The target is a quercetin dioxygenase-like cupin family protein from Actinomycetes.

Target sequence: MTDRMSPLDLRTAVGELMARAAAAGGRASRVVHAAPDHGFTQLLLALVADRELSDHENPGEALLHILSGRVRLTAGVDEWELLADQHLVIPRRRHRLLALEDSTVLLTIVKGRS

Starting nanobody sequence: QLQLVESGGGLVQAGGSLRLSCTASGSVVHMGWFRQGPGKEREFVAQIDLSTGRPYYADSVKGRFTISRDNAKNTLYLQMNSLKSEDTAVYYCAARSADRSGGLFVWGKGTRVTVSS

Predicted complex (target, then binder):
């Protein structure tokens, strides 16, 4: 019999990830997909309320999908408040992400070609 | 000052069952169980979202362990069935206080579970 791929249950995965965040300083992440042959990475991120990812810039195009909670993305003077099931292409500028409540997100990053 | 008191650990044969209890001394928003086996790092076991009552389980215990809560007694339970030698660990209750936004887990002292062949 050949091997079968099993689906990842994101709701279960993010529940465990939030527990890890609460056990380890308020943030936790998990790689969902990354391979040497692929031009993109997907990871789950959990942030306890009031924790943030400080100012940074992604190395390529990045997509943010909110799985639970409420976050604020800030880039310069611009802000976006995002709820579960909302999606945003992250600006190609320095930005920060603040959890307004316990939040879980799926981040997809398409890295530049090399 | 949230405090957690665990009980229910002990020695049990493989295939047996144990029920762990954890009582919290204050208001909580999130409760769960972690464990640390010999030579291993502490790992997530189960938690319950107190707002919805929805449980979450680690893959290694799903279908064998059941988490539940008695709100009137501020007590969290972990029913552990079909125990395996791999379940041998110190089990820690963990909870987040309702009194502070953004709080991390506060930990109990742990209760030892030993599963023998």
């Amino acid at each position: 019999m050949t091997d079968r791929m099993s689906p990842l249950d994101l709701r279960t995965a993010v529940g465990e990830l939030m527990a890890r965040a609460a056990a380890a300083g308020g943030r936790a992440s998990r790689v969902v997909h990354a391979a040497p042959d692929h031009g993109f990475t997907q990871l789950l991120l959990a942030l306890v309320a009031d924790r943030e990812l400080s100012d940074h810039e992604n190395p390529g195009e990045a997509l943010l999908h909110i799985l639970s909670g409420r976050v604020r993305l800030t880039a310069g003077v611009d802000e976006w408040e995002l709820l579960a099931d909302q999606h945003l292409v992250i600006p190609r500028r320095r930005h920060r992400l603040l959890a307004l409540e316990d939040s879980t997100v799926l981040l997809t990053i398409v890295k530049g070609r090399s | 000052q949230l405090q957690l008191v665990e009980s229910g650990g002990g020695l049990v044969q493989a295939g047996g069952s144990l029920r762990l209890s954890c009582t919290a001394s204050g208001s909580v928003v999130h409760m769960g169980w972690f464990r640390q086996g010999p030579g291993k790092e502490r790992e997530f076991v189960a938690q319950i979202d107190l707002s919805t009552g929805r449980p979450y389980y680690a893959d290694s215990v799903k279908g064998r362990f059941t988490i539940s809560r008695d709100n009137a007694k501020n007590t969290l339970y972990l029913q552990m069935n079909s125990l395996k030698s791999e379940d041998t660990a110190v089990y820690y209750c963990a909870a987040r206080s309702a009194d502070r936004s953004g709080g991390l887990f506060v930990w109990g002292k742990g209760t030892r579970v030993t599963v023998s062949s």

All structures and binding effects described here are computed, and none has been measured.

## Design 1: positions 56 and 102

With Tyr56Arg and Gly102Ala in the binder, predicted affinity is far lower than for the starting design. Tyr56 ordinarily lies against Thr12 and Gly15 on a target helix, while the Gly102 backbone hydrogen-bonds to target Arg51. The variant has no reliable pose, but a flexible, charged arginine may be a poor substitute for a flat ring.

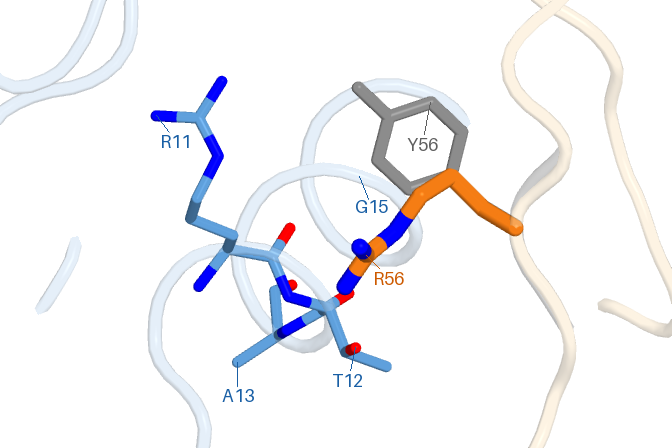
Tyr56Arg overlaid on the earlier pose, with the old side chain gray, the new one orange, and target Arg11, Thr12, Ala13 and Gly15 blue. The close-ups each come from a single predicted structure, whose polar contacts are dashed; the text follows the consensus of the predictions, so the two can differ.

## Design 2: positions 47, 99 and 102

Gln47Tyr, Asp99Ser and Gly102Ser give much higher predicted affinity, making this the best design so far. Residue 47 trades a hydrogen bond to the target's Gly15 backbone for packing against Ala19. Ser102 keeps the backbone bond to target Arg51, and residue 99 has no lasting contact in either form. These modest changes do not readily explain so large a gain.

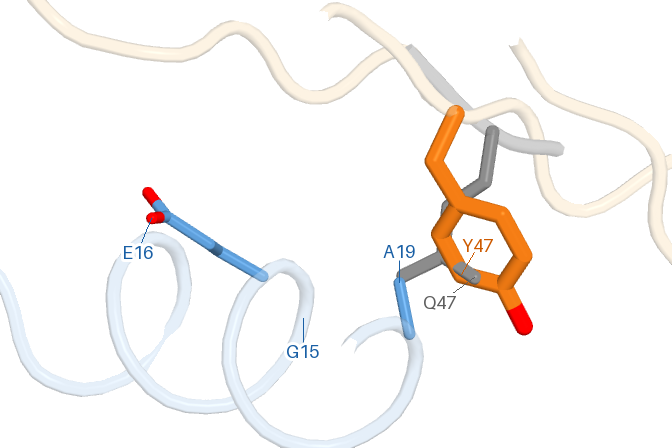
Gln47Tyr beside target Gly15, Glu16 and Ala19.

## Design 3: positions 54, 104 and 105

Adding Arg54Trp, Leu104Val and Phe105Tyr to design 2 lowers predicted affinity sharply. In the parent, Arg54 has no stable partner, Leu104 rests on target Ala22 and Gly25, and Phe105 covers target Ala19, Ala22 and Ala23, its backbone hydrogen-bonded to that of Ala22. The variant cannot be placed confidently, possibly because this nonpolar packing is disturbed.

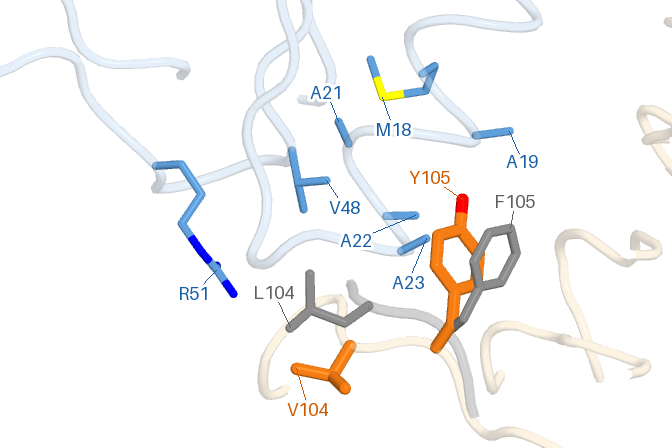
Phe105Tyr and Leu104Val overlaid on the earlier pose, near target Ala19, Ala22, Ala23 and Val48.

## Design 4: positions 56 and 105

Tyr56Phe with Phe105Tyr leaves predicted affinity far below that of design 2. One hydroxyl leaves the ring over target Thr12 and Gly15, another joins the ring over the target's alanines, and no clear binding mode remains. Burying a hydroxyl among methyl groups could be costly, though either mutation may be responsible.

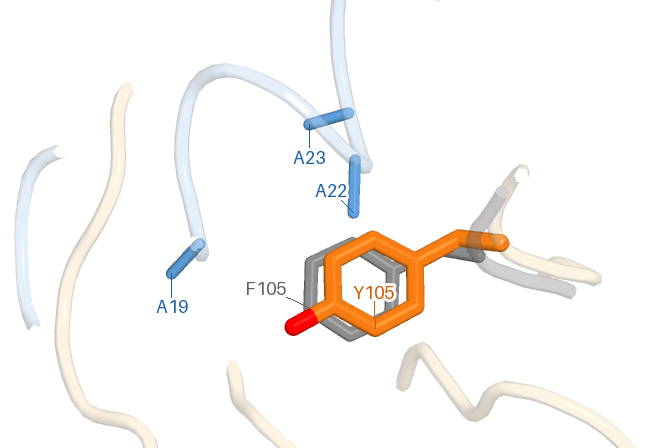
Phe105Tyr with target Ala19, Ala22 and Ala23.

## Design 5: positions 54 and 96

After Arg54Ala and Arg96Val, predicted affinity is much lower than in design 2. There, Arg54 makes no persistent contact, whereas Arg96 leans on target Ala22 and forms a salt bridge with Asp102 in a target loop. The new pose is uncertain, but valine lacks the reach and charge for that bridge, making it the likelier cause.

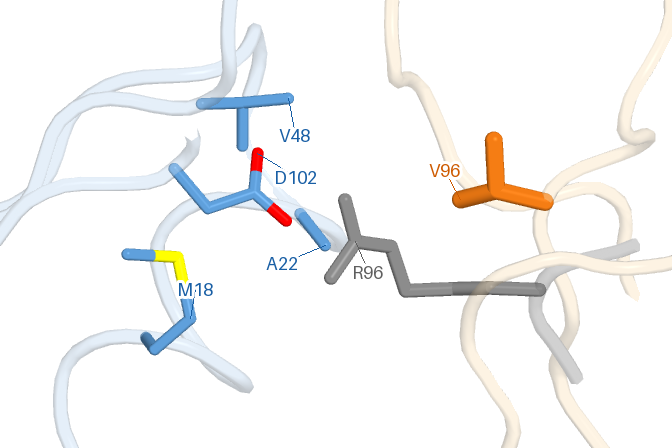
Arg96Val near target Met18, Ala22, Val48 and Asp102.

## Design 6: positions 30 and 47

His30Met and the reversion Tyr47Gln raise predicted affinity above design 2, and both are carried forward. His30 only grazes target Asp102, but Met30 settles against target Met18 and Ala19, plausibly a good match for a flexible, nonpolar chain. Gln47 regains its bond to the target's Gly15 backbone while keeping contact with Ala19. Either mutation could supply the gain.

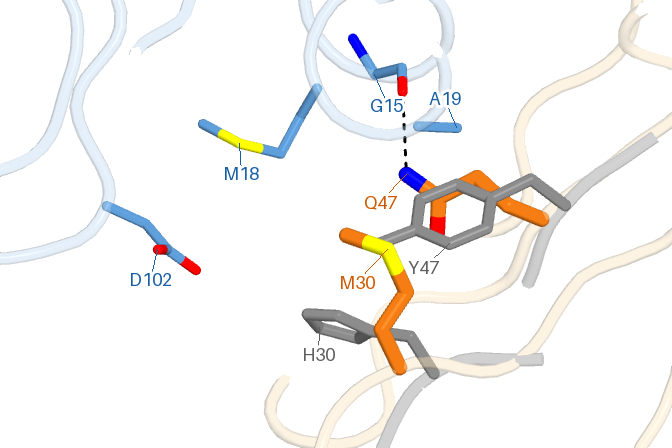
Tyr47Gln and His30Met with target Gly15, Met18, Ala19 and Asp102.

## Design 7: positions 104 and 105

Leu104Gly and Phe105His yield far lower predicted affinity than design 6, now the best design so far. Glycine removes the side chain that meets target Ala22 and Gly25, and histidine offers the alanine patch a smaller, more polar ring. Lost hydrophobic contact is a reasonable inference, although there is no trustworthy pose to inspect.

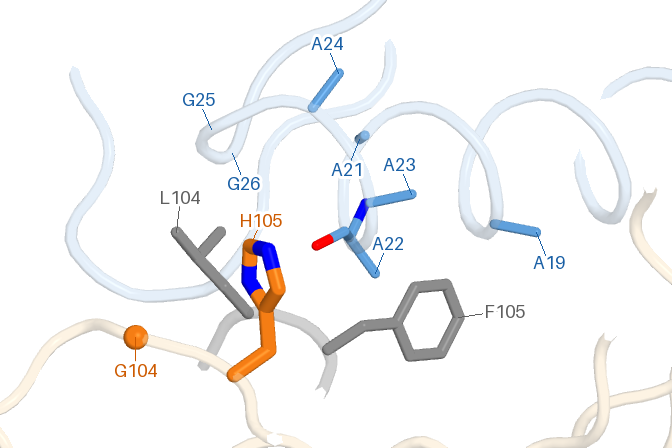
Phe105His and Leu104Gly by target Ala19 and Ala21 through Gly26.

## Design 8: positions 54 and 105

When Arg54Phe accompanies Phe105Tyr, predicted affinity falls far below design 6. Removing Arg54 should relieve repulsion from nearby target Arg11, yet the binder finds no convincing placement. Phe105Tyr has now fared badly with differing partners, which suggests, without isolating it, that the target's alanines disfavor the hydroxyl.

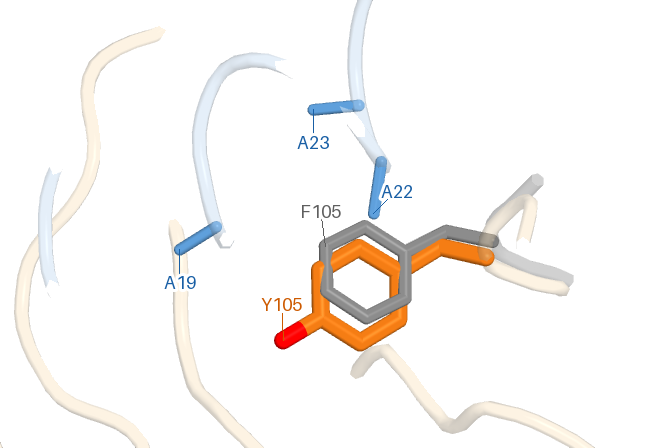
Phe105Tyr alongside target Ala19, Ala22 and Ala23.

## Design 9: positions 56, 96 and 104

Tyr56Asn, Arg96Gly and Leu104Lys greatly lower predicted affinity relative to design 6. They remove the ring over target Thr12 and Gly15, delete the partner of target Asp102, and put a charge where leucine meets target Ala22 and Gly25. Any of these could explain why no dependable pose emerges.

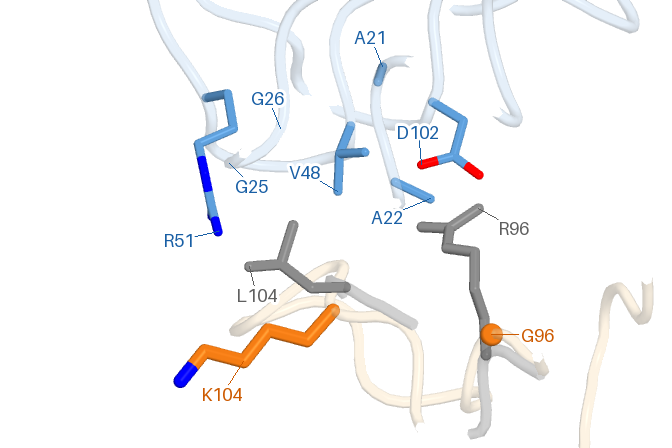
Leu104Lys and Arg96Gly overlaid on the earlier pose, near target Ala22, Gly25, Val48 and Asp102.

## Design 10: positions 30 and 103

With Met30Leu and Gly103Asp, predicted affinity is far lower than for design 6. Branched leucine may fit target Met18 and Ala19 less well than methionine. Gly103 just brushes target Ala22 and Val48, nonpolar neighbors that would offer a carboxylate little. The variant's placement is too uncertain to distinguish these possibilities.

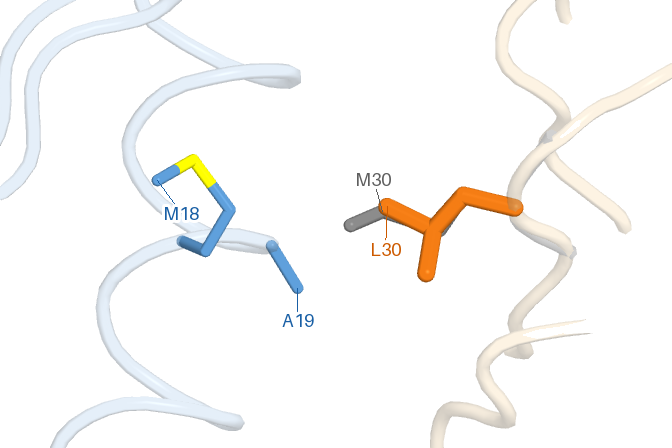
Met30Leu overlaid on the earlier pose, with target Met18 and Ala19.

## Design 11: positions 30, 54 and 102

Combining Met30Gln, Arg54Tyr and Ser102Asp gives much lower predicted affinity than design 6. Gln30 merely skims target Met18, Ala19 and Ala22, so methionine's packing is lost. Tyr54 removes the like charge near target Arg11 but hardly engages it or Thr12. Binder residue 102 keeps its backbone bond to target Arg51, leaving position 30 as the most visible loss.

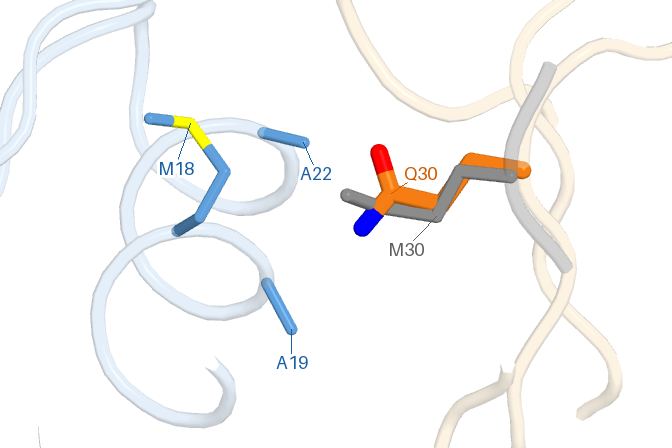
Met30Gln near target Met18, Ala19 and Ala22.

## Design 12: positions 29 and 102

With Val29Lys and Ser102Asn, predicted affinity is higher than for design 6, and this becomes the best design so far. Asn102 exchanges the backbone bond to target Arg51 for packing against Ala49 and the strand residue Asp50, with a hydrogen bond to the latter. Binder Leu104 also gains contact with target Val48. Lys29 lightly touches target Asp102, whereas valine has no regular partner, so charge attraction may contribute too.

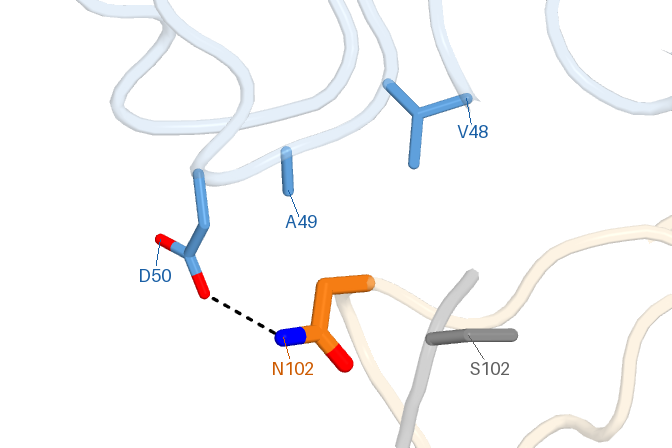
Ser102Asn with target Val48, Ala49 and Asp50, the old binder overlaid on the new pose.

## Design 13: positions 30 and 55

Met30Gln and Pro55Thr lower predicted affinity compared with design 12. Glutamine again makes only glancing contact with target Met18 and Ala19, consistent with a polar amide suiting this patch poorly. Residue 55 has no sustained contact before or after, although replacing proline could alter the binder's backbone.

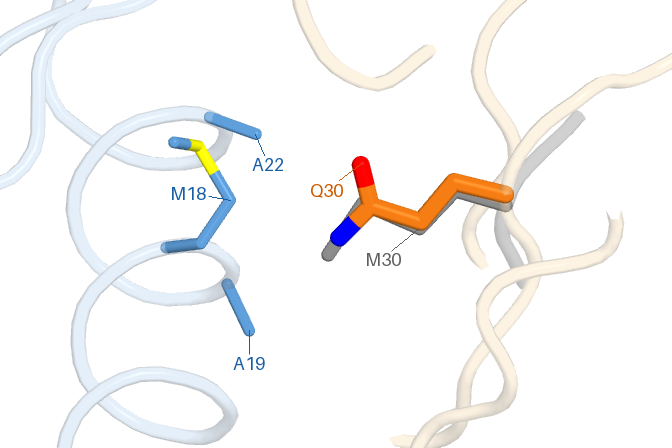
Met30Gln beside target Met18, Ala19 and Ala22.

## Design 14: positions 56 and 96

Tyr56Asn plus Arg96Asn takes predicted affinity far below design 12. No reliable pose results. A short, neutral amide probably replaces neither the ring on target Thr12 and Gly15 nor the arginine that lies along target Ala22 and Val48 and pairs with Asp102.

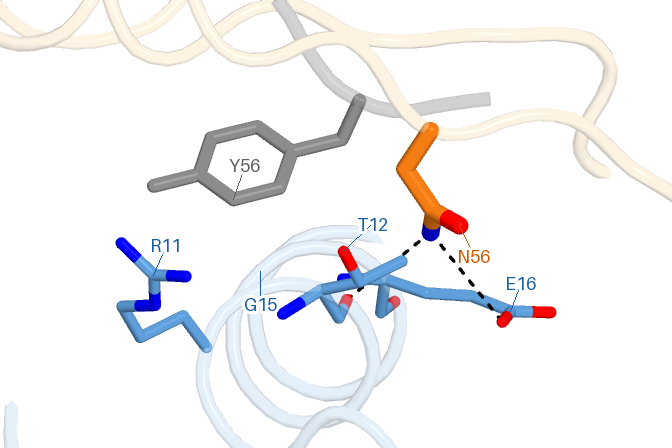
Tyr56Asn with target Arg11, Thr12, Gly15 and Glu16.

## Design 15: positions 54, 56 and 96

Arg54Asp, Tyr56Ser and Arg96His produce far lower predicted affinity than design 12. Arg54 has no consistent contact to lose, but serine gives up the aromatic surface against the helix, and histidine is unlikely to sustain the bridge to target Asp102. With the pose unresolved, these remain inferences.

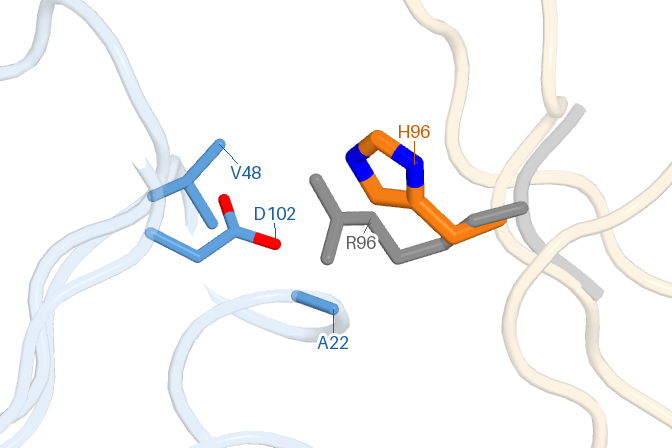
Arg96His overlaid on the earlier pose, near target Ala22, Val48 and Asp102.

## Design 16: positions 47, 97 and 102

Gln47Tyr, Ser97Ala and Asn102Gly leave predicted affinity essentially unchanged, so design 12 is retained. Tyr47 keeps the bond to the target's Gly15 backbone and the Ala19 contact, and adds packing against Gly15. Gly102 swaps target Ala49 and Asp50 for the backbone bond to Arg51. Binder Arg54 now rests against target Arg11, while residue 97 stays unengaged. Gains and losses may cancel.

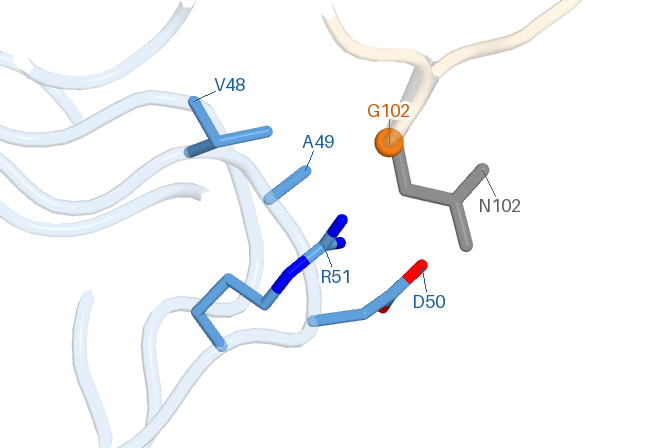
Asn102Gly with target Val48, Ala49, Asp50 and Arg51.

## The overall best design

Design 12 is the best overall, with far higher predicted affinity than the start and a confidently modelled interface. It differs from the start by Val29Lys, His30Met, Asp99Ser and Gly102Asn.

Final sequence: QLQLVESGGGLVQAGGSLRLSCTASGSVKMMGWFRQGPGKEREFVAQIDLSTGRPYYADSVKGRFTISRDNAKNTLYLQMNSLKSEDTAVYYCAARSASRSNGLFVWGKGTRVTVSS

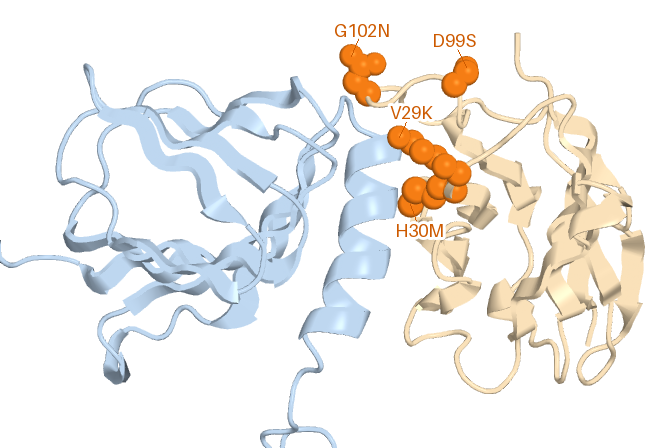
The whole final complex, with the target pale blue, the binder pale orange and side chains that differ from the start as orange spheres.

## What this target wants

The predictions favor a nonpolar cover over the target helix, whose glycine and alanines let large side chains approach closely. Binder Phe105 spans Ala19, Ala22 and Ala23, Tyr56 covers Thr12 and Gly15, Met30 meets Met18 and Ala19, and Leu104 links Ala22 to the loop residues Gly25 and Val48. Binder Phe34, Phe44 and Trp107 add aromatic packing but are never varied.

For polar contacts, the predictions favor a long, positive side chain at binder position 96, paired with target Asp102. Positions 47 and 102 look more tolerant: glutamine or tyrosine at 47 can bond to the target's Gly15 backbone, and asparagine, serine and glycine at 102 all appear in well-ranked designs, with asparagine reaching target Asp50.

No mutation is tested alone, so the cautions rest on recurring patterns. The predictions disfavor glutamine at binder position 30, a more polar ring at 105, a smaller or charged residue at 104, and replacing Tyr56 or Arg96.